Mutation by mutation: what makes a minibinder better against a PepSY-like domain protein

The target is the beta-lactamase-inhibitor-like PepSY-like domain-containing protein from a Flavobacteriaceae bacterium; the sequence shown may be one domain of it.

Target sequence: MKKISYFLLFLLTFCSKPPAELDYNTMLKKHISDESVQQLFKKYGKDYKFVNAYGMHFYNYEDLNLELNFSTTDTLRKVYFKSDAVQIPYGLTIADARNAVENKIGVADTYEIGASNLIGYYFDKNLTVIYKTKDTLDVDNGVKQYTLSILNKERILSK

Starting minibinder, 88 residues: MPDFARFVEDGELSIEPVEEAYREEFAEEGEVDEEEVEERAEETLAAIIAALAELGSEGDLELIDDVLDSLSESQFERVRAAALERAR

A model of the two together, with the target as the first chain:
Amino acid sequence: MKKISYFLLFLLTFCSKPPAELDYNTMLKKHISDESVQQLFKKYGKDYKFVNAYGMHFYNYEDLNLELNFSTTDTLRKVYFKSDAVQIPYGLTIADARNAVENKIGVADTYEIGASNLIGYYFDKNLTVIYKTKDTLDVDNGVKQYTLSILNKERILSK
Amino acid sequence: MPDFARFVEDGELSIEPVEEAYREEFAEEGEVDEEEVEERAEETLAAIIAALAELGSEGDLELIDDVLDSLSESQFERVRAAALERAR
């Protein structure tokens, strides 16, 4: 019985691998030629707008509201998710409000009140959540966007 | 405008040295308005980053990446917004 349970648990974890076709976290700080990054371009194709300005190389899938920001040496800095046209990490959606985000992944490690937006930082998830308003008491505050990037914890907490 | 080379040569482009430079200047002129210090410093920092990004030489590209990687999250998003606006 115990051996069957471990075998079934192993099969469930192996066969139920997340349906996340892309693992965006593995792409962070990788060169654009890396296979993890190339899988994204293979999946979504060449219908992006390229922008090179201010030391940033942008690959903007406008129909998907997905933006990639690369360094001058083409290493990926940030991924911006602005719609549910693509699957967002951690089971998150743009349709989620703050209460849904916090139910799914917990309260943020720290919050910042921007000029127009409440901002939540999740250091171990490489995640920034930008809410539509700066209202810190509204649990129905909607999500404007998610950003995936390596965060500087000390700099964020010292603000 | 403060000397850009000073802020870059230290290998730490951040808002605090720029703020301190303005704070010192305003103190010499009278009273220090911290909100004005912060606003002027952010404008100056964005201008420095934009100027470095326009240089484009091989040595300047490495410097640009170092500067961009040293920015706070809000500073980075400010440069990003400027970059996207310029490309329009």
């Amino acid at each position: 019985m115990k051996k069957i349970s471990y075998f079934l648990l192993f099969l469930l974890t192996f066969c139920s691998k997340p349906p996340a076709e892309l693992d965006y976290n593995t792409m962070l700080k990788k060169h654009i030629s890396d296979e993890s990054v190339q899988q994204l371009f293979k999946k979504y194709g060449k219908d992006y707008k390229f922008v090179n300005a201010y030391g940033m190389h942008f690959y903007n899938y406008e129909d998907l509201n997905l933006e990639l920001n690369f360094s001058t040496t083409d290493t990926l800095r940030k991924v911006y998710f602005k719609s549910d046209a693509v699957q967002i990490p951690y089971g998150l959606t743009i349709a989620d409000a703050r209460n849904a985000v916090e139910n799914k992944i917990g309260v943020a490690d720290t919050y910042e009140i921007g000029a127009s937006n409440l901002i939540g930082y999740y250091f171990d998830k490489n995640l920034t959540v930008i809410y539509k308003t700066k209202d810190t008491l509204d649990v129905d505050n909607g999500v404007k966007q998610y950003t995936l990037s390596i965060l500087n914890k000390e700099r964020i907490l010292s603000k | 405008m403060p000397d850009f080379a000073r802020f870059v040569e230290d290998g730490e482009l951040s808002i605090e040295p720029v703020e301190e430079a303005y704070r010192e200047e305003f103190a010499e002129e009278g009273e220090v308005d911290e909100e004005e210090v912060e606003e002027r410093a952010e404008e100056t920092l964005a201008a420095i980053i934009a100027a470095l990004a326009e240089l484009g030489s091989e040595g300047d590209l490495e410097l640009i990446d170092d500067v961009l990687d040293s920015l706070s999250e809000s500073q980075f998003e400010r440069v990003r917004a400027a970059a996207l606006e310029r490309a329009r």

Nothing here was tested at the bench: the structures are computed, and every effect on binding is a model's prediction.

Round 1 starts from the design above and makes two mutations, Asp65His and Glu73His. The predicted effect of the pair on binding is strongly detrimental. In the baseline, Asp65 sits on the binder's helix 4, where it hydrogen-bonds to the side chain and backbone of the target's Thr72 and forms a salt bridge with the target's Arg77. Glu73, on helix 5, forms a salt bridge with the target's Lys78 and packs against its Tyr121. With both histidines in place the model no longer settles on a binding arrangement, so there are no new contacts to compare. A likely reason is that two acids facing basic target residues disappear together. The baseline stays as it was.

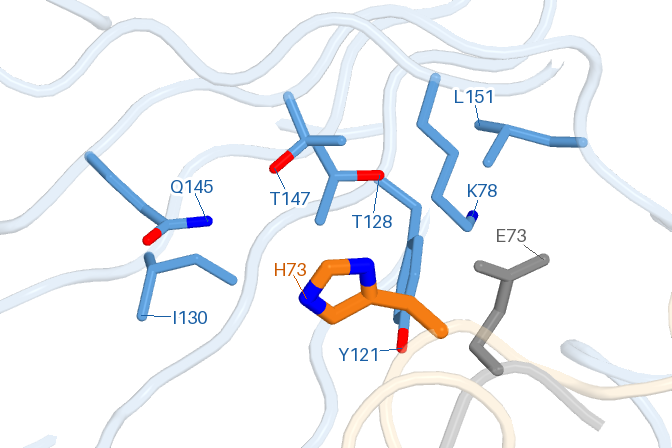
Close-up of Glu73His near the target's Lys78, Tyr121 and Thr128, with the old side chain in gray, the new one in orange and the target's residues in blue. These views use one predicted model apiece and draw its polar contacts as dashes; the description keeps to bonds found in a majority of the models.

Round 2 goes back to the starting design and tries Asp65Glu with Arg80Glu. As a result of this pair, predicted affinity toward the target is lost, and by a large margin. Glu65 keeps the hydrogen bonds to the target's Thr72 and the salt bridge to its Arg77, so the contacts at that position don't explain the drop. Position 80, on helix 5, changes more. Arg80 forms a salt bridge with the target's Glu67 and packs on Met56, Phe58 and Tyr80, whereas Glu80 keeps only the Phe58 packing, gains a hydrogen bond to Tyr80 and sits close to Glu67. Acid near acid is the more probable culprit, though the two mutations were never separated. The baseline is unchanged.

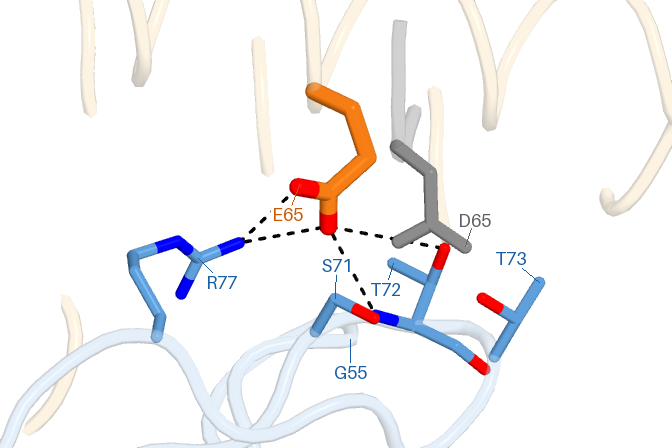
Close-up of Asp65Glu near the target's Ser71, Thr72 and Arg77.

Round 3, on the same baseline, combines Asp65Asn and Leu68His, both on helix 4. Within the binder, this double change is predicted to decrease affinity for the target, again by a lot. Asn65 still hydrogen-bonds to the target's Thr72 but has no charge to pair with Arg77. Leu68 packs on the target's Gly55, Met56 and Arg77; His68 keeps the last two and loses Gly55. Losing a charge pair and putting a more polar ring in a greasy spot could both contribute, and the pair can't say how much each one matters. The starting design remains the baseline.

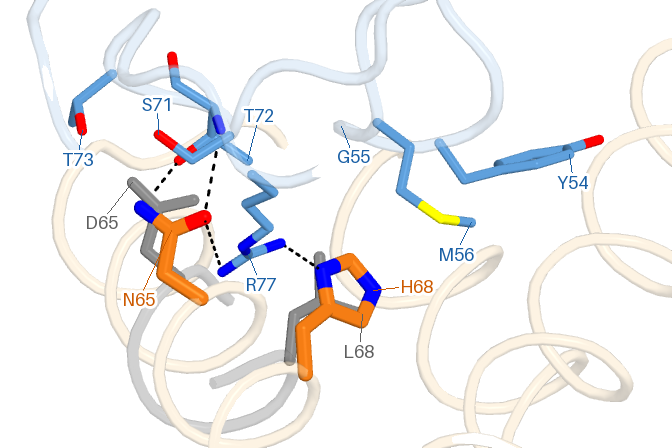
Close-up of Asp65Asn and Leu68His near the target's Met56, Thr72 and Arg77.

Round 4 puts in two tryptophans, Ala50Trp on helix 3 and Phe76Trp on helix 5. Against the target, they make for a binder predicted to be about as good as before. Trp50 packs on the target's Tyr54, just as Ala50 did. Trp76 keeps all of Phe76's packing, on Met56, Asn69, Arg77 and Lys78, and adds a hydrogen bond to Tyr80. Elsewhere, the binder's Val79 loses its packing on the target's Tyr54 and Met56. One aromatic replacing another at 76 probably preserves most of what was there. With no clear gain, the mutations are not carried forward.

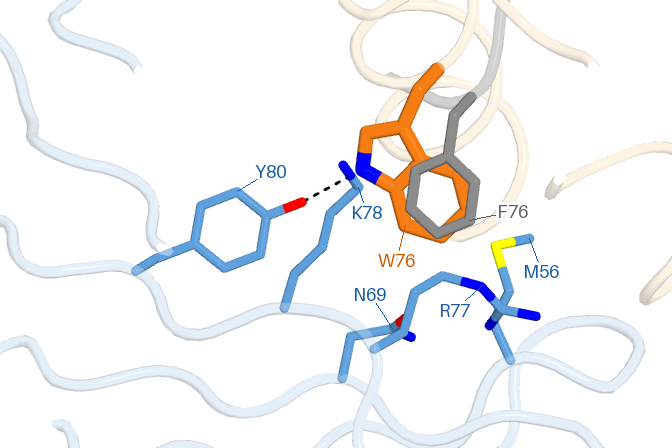
Close-up of Phe76Trp near the target's Met56, Arg77, Lys78 and Tyr80.

Round 5 returns to the starting design with Ala50Ile and Ala83Met. Model output for this pair: improved binding to the target. Ile50 still packs on the target's Tyr54. On helix 5, Ala83 touched the target's Ala53, Tyr54 and Phe58, while Met83 packs on Met56 instead. The binder's Glu16 and Glu19, on helix 2, also pick up salt bridges with the target's Arg155, although Phe76 gives up its packing on Met56 and Asn69. Larger nonpolar side chains may help here, but the contacts don't show which mutation matters. Both are kept, and this is the new baseline.

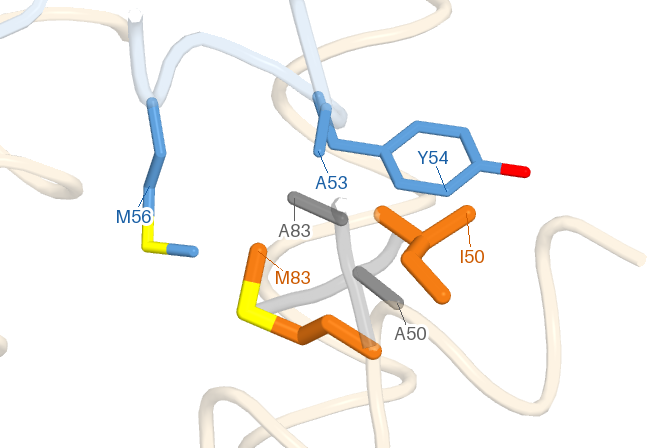
Close-up of Ala83Met and Ala50Ile near the target's Ala53, Tyr54 and Met56, with the old binder laid onto the new pose.

Round 6 builds on that baseline with Pro17Asp and Glu19Lys, both on helix 2. When introduced into this binder, they have no predicted effect on binding worth acting on. Position 17 has no lasting contact with the target before or after. Glu19 gives up its salt bridge with the target's Arg155, and Lys19 ends up near Lys159, a like charge. That looks unfavorable on paper, yet the prediction barely moves, so this charge pair probably contributes little. The baseline stays with Pro17 and Glu19.

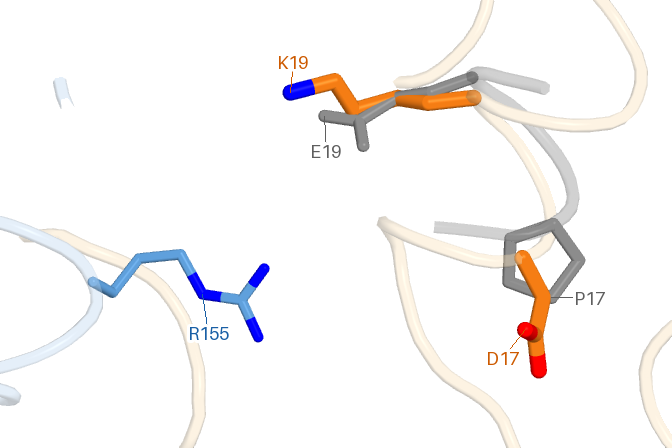
Close-up of Glu19Lys and Pro17Asp near the target's Arg155.

Round 7 tests Glu73Arg and Phe76Leu on helix 5. The predicted effect on binding is detrimental, and the drop is large. In the current baseline Glu73 has a salt bridge with the target's Lys78, a hydrogen bond to Ser149, and packing on Tyr121, Thr128 and Leu151. Phe76 packs on Arg77 and Lys78. The variant gives no binding arrangement the model trusts, so its contacts can't be read. Arg73 would bring a positive charge to a spot beside Lys78, which is a plausible problem, while Leu76 gives up an aromatic ring. The baseline is retained.

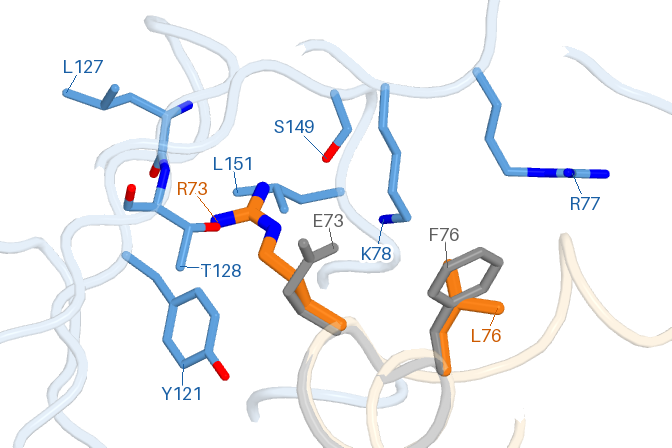
Close-up of Glu73Arg and Phe76Leu near the target's Arg77, Lys78 and Tyr121, with the variant laid onto the earlier design's pose.

Round 8 tries Ala82Leu and Arg86Ala, further along helix 5. As a result, affinity toward the target is predicted to be gained. Position 82 makes no lasting contact in either version. Arg86 only brushed the target's Tyr54, whereas Ala86 packs on it and hydrogen-bonds to it through its own backbone. Nearby, the binder's Phe76 regains Met56, Leu84 gains Phe58 and Ala87 gains Ala53. This broader nonpolar contact may be behind the improvement, but the two mutations can't be told apart. Both join the baseline.

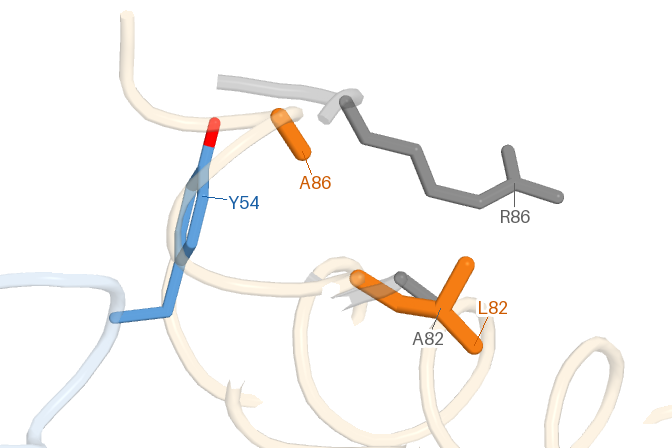
Close-up of Arg86Ala and Ala82Leu near the target's Tyr54.

Round 9 adds Glu16Ser on helix 2 and Leu71Ile in the loop before helix 5. Within the binder, the double change is not predicted to alter affinity for the target appreciably. Ser16 loses the salt bridge with the target's Arg155, and Ile71 loses Leu71's glancing touches on Asn152 and Arg155. In exchange, the binder's Ile64 packs on Thr72 and Met83 on Tyr54. The Arg155 salt bridge again looks dispensable. The baseline stands.

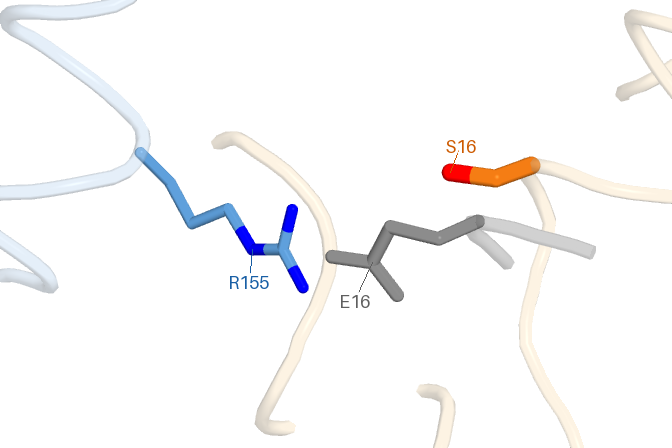
Close-up of Glu16Ser near the target's Arg155.

Round 10 tests Glu38Lys on helix 3 and Asp69Glu on helix 4. Against the target, this makes for a binder predicted to be essentially unchanged. Glu38 only grazed the target's Arg155, and Lys38 has no lasting contact. Asp69 has a salt bridge with Arg77; Glu69 swaps it for one with Lys29 and adds a backbone hydrogen bond to Asn152. Keeping an acid at 69, with another basic partner in reach, may be why little is lost. Neither mutation is adopted.

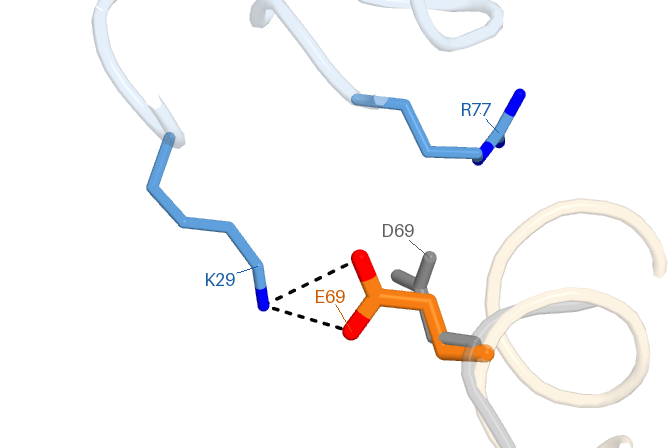
Close-up of Asp69Glu near the target's Lys29 and Arg77.

Round 11 pairs Glu16Gln with Arg78Lys. Model output: unaltered binding to the target, give or take. Gln16 is neutral, so the salt bridge with the target's Arg155 shrinks to a light touch. Position 78, on helix 5, has no lasting contact either way. It fits the view that charge at position 16 is optional. The baseline is kept.

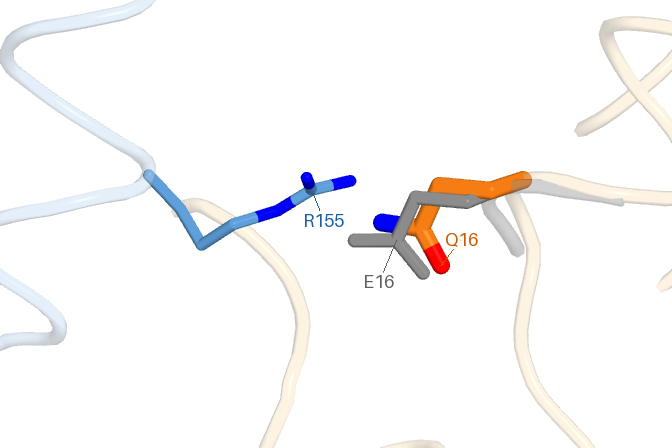
Close-up of Glu16Gln near the target's Arg155.

Round 12 applies Met83Ala and Ala86Arg, which restore the starting residues at both positions. When introduced into this binder, they have no clear predicted effect on binding. Ala83 only skims the target's Ala53, Tyr54 and Met56, where Met83 packed on Met56. Arg86 keeps both the packing on Tyr54 and the backbone hydrogen bond. The binder's Phe76 and Arg80 lose Met56, so the level result isn't explained by the contacts. It does suggest that neither Met83 nor Ala86 is indispensable, unless two opposite effects cancel. The baseline keeps Met83 and Ala86.

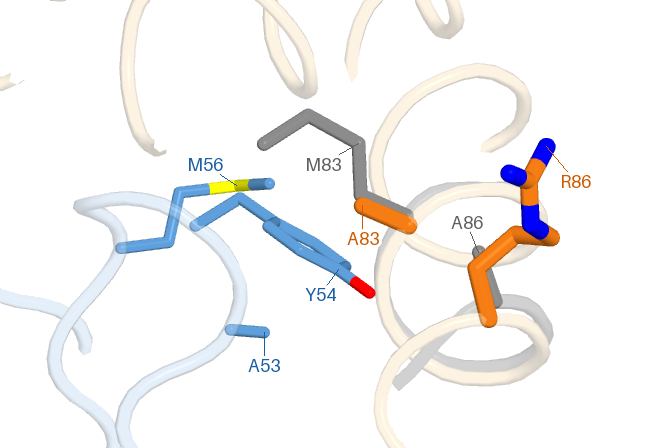
Close-up of Met83Ala and Ala86Arg near the target's Ala53, Tyr54 and Met56.

Round 13 brings in Ser72Leu, in the loop before helix 5, and Glu73Trp, at the start of that helix. The predicted effect on binding is favorable. Ser72 packed on the target's Arg155 and Ile156; Leu72 keeps both and adds Glu112 and Lys159. Trp73 gives up Glu73's salt bridge with Lys78 but packs on Ile119, Tyr121, Thr128 and Ile130, with a backbone hydrogen bond to Tyr121. Broad nonpolar contact probably more than repays the lost charge pair, though credit can't be split between the mutations. Both enter the baseline.

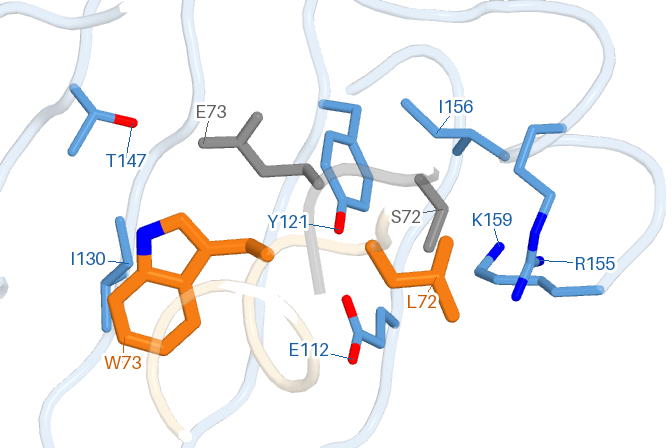
Close-up of Glu73Trp and Ser72Leu near the target's Glu112, Tyr121, Ile130, Arg155 and Ile156.

Round 14 tests Glu19Leu on helix 2 and Glu35Val on helix 3. As a result, predicted affinity toward the target is neither gained nor lost to any meaningful degree. Neither position has a lasting target contact before or after, which probably explains the flat result. The baseline carries on unchanged.

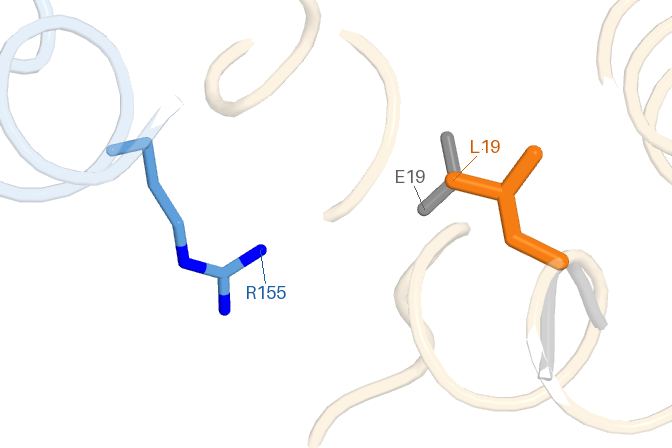
Close-up of Glu19Leu near the target's Arg155.

Round 15 combines Glu54Leu on helix 3 with Phe76Val on helix 5. Within the binder, the change is predicted to decrease affinity for the target sharply. Leu54 actually improves its local contact, packing on the target's Tyr54 where Glu54 only brushed it. Phe76, however, packs on Met56, Arg77 and Lys78, and the smaller Val76 barely reaches Lys78. Losing that aromatic surface is the likelier cause, although the pair leaves some doubt. These mutations are dropped.

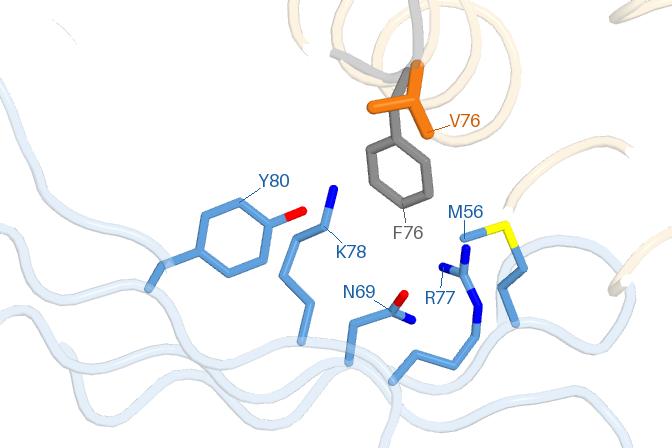
Close-up of Phe76Val near the target's Met56, Arg77, Lys78 and Tyr80.

The overall best is therefore the round 13 design, predicted to bind far better than the starting one. It carries Ala50Ile, Ser72Leu, Glu73Trp, Ala82Leu, Ala83Met and Arg86Ala.

Final sequence: MPDFARFVEDGELSIEPVEEAYREEFAEEGEVDEEEVEERAEETLAAIIIALAELGSEGDLELIDDVLDSLLWSQFERVRALMLEAAR

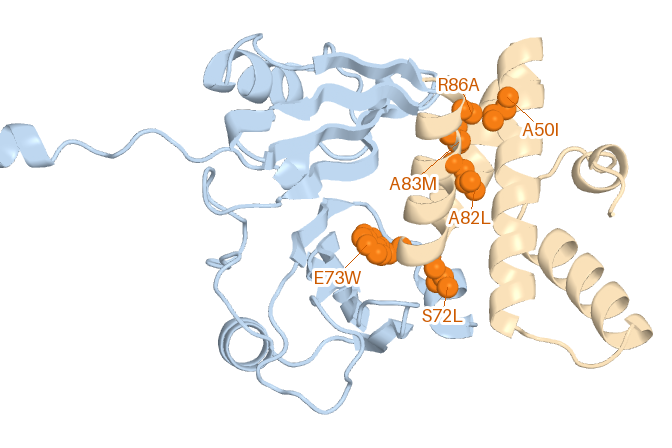
The whole final complex, with the target in pale blue, the binder in pale orange, and the side chains that differ from the start as orange spheres.

So what does this target want from a binder? The predictions favor a broad nonpolar side chain at position 73, over the target's Ile119, Tyr121, Thr128 and Ile130. Trp there came with a gain, while His and Arg came with large losses, all in pairs. Next to it, Leu72 extends the nonpolar contact toward Ile156. Position 76 seems to need an aromatic: Trp held level, but both pairs that shrank it to Leu or Val fell far.

On helix 4, keep Asp65 for Thr72 and Arg77. His, Asn and even Glu there all came with large losses, though always alongside a second mutation. Leu68 is best left nonpolar, and an acid at 69 can pair with either Arg77 or Lys29. At 80, a basic residue suits the target's Glu67, and an acid is a risk.

Around the target's Tyr54 and Met56, Ile50, Met83 and Ala86 make a workable nonpolar face, but 83 and 86 look forgiving. So do 16 and 19, where losing the salt bridge with Arg155 cost little. The main things to avoid are a positive charge beside Lys78, a negative one beside Glu67, and a small side chain at 76.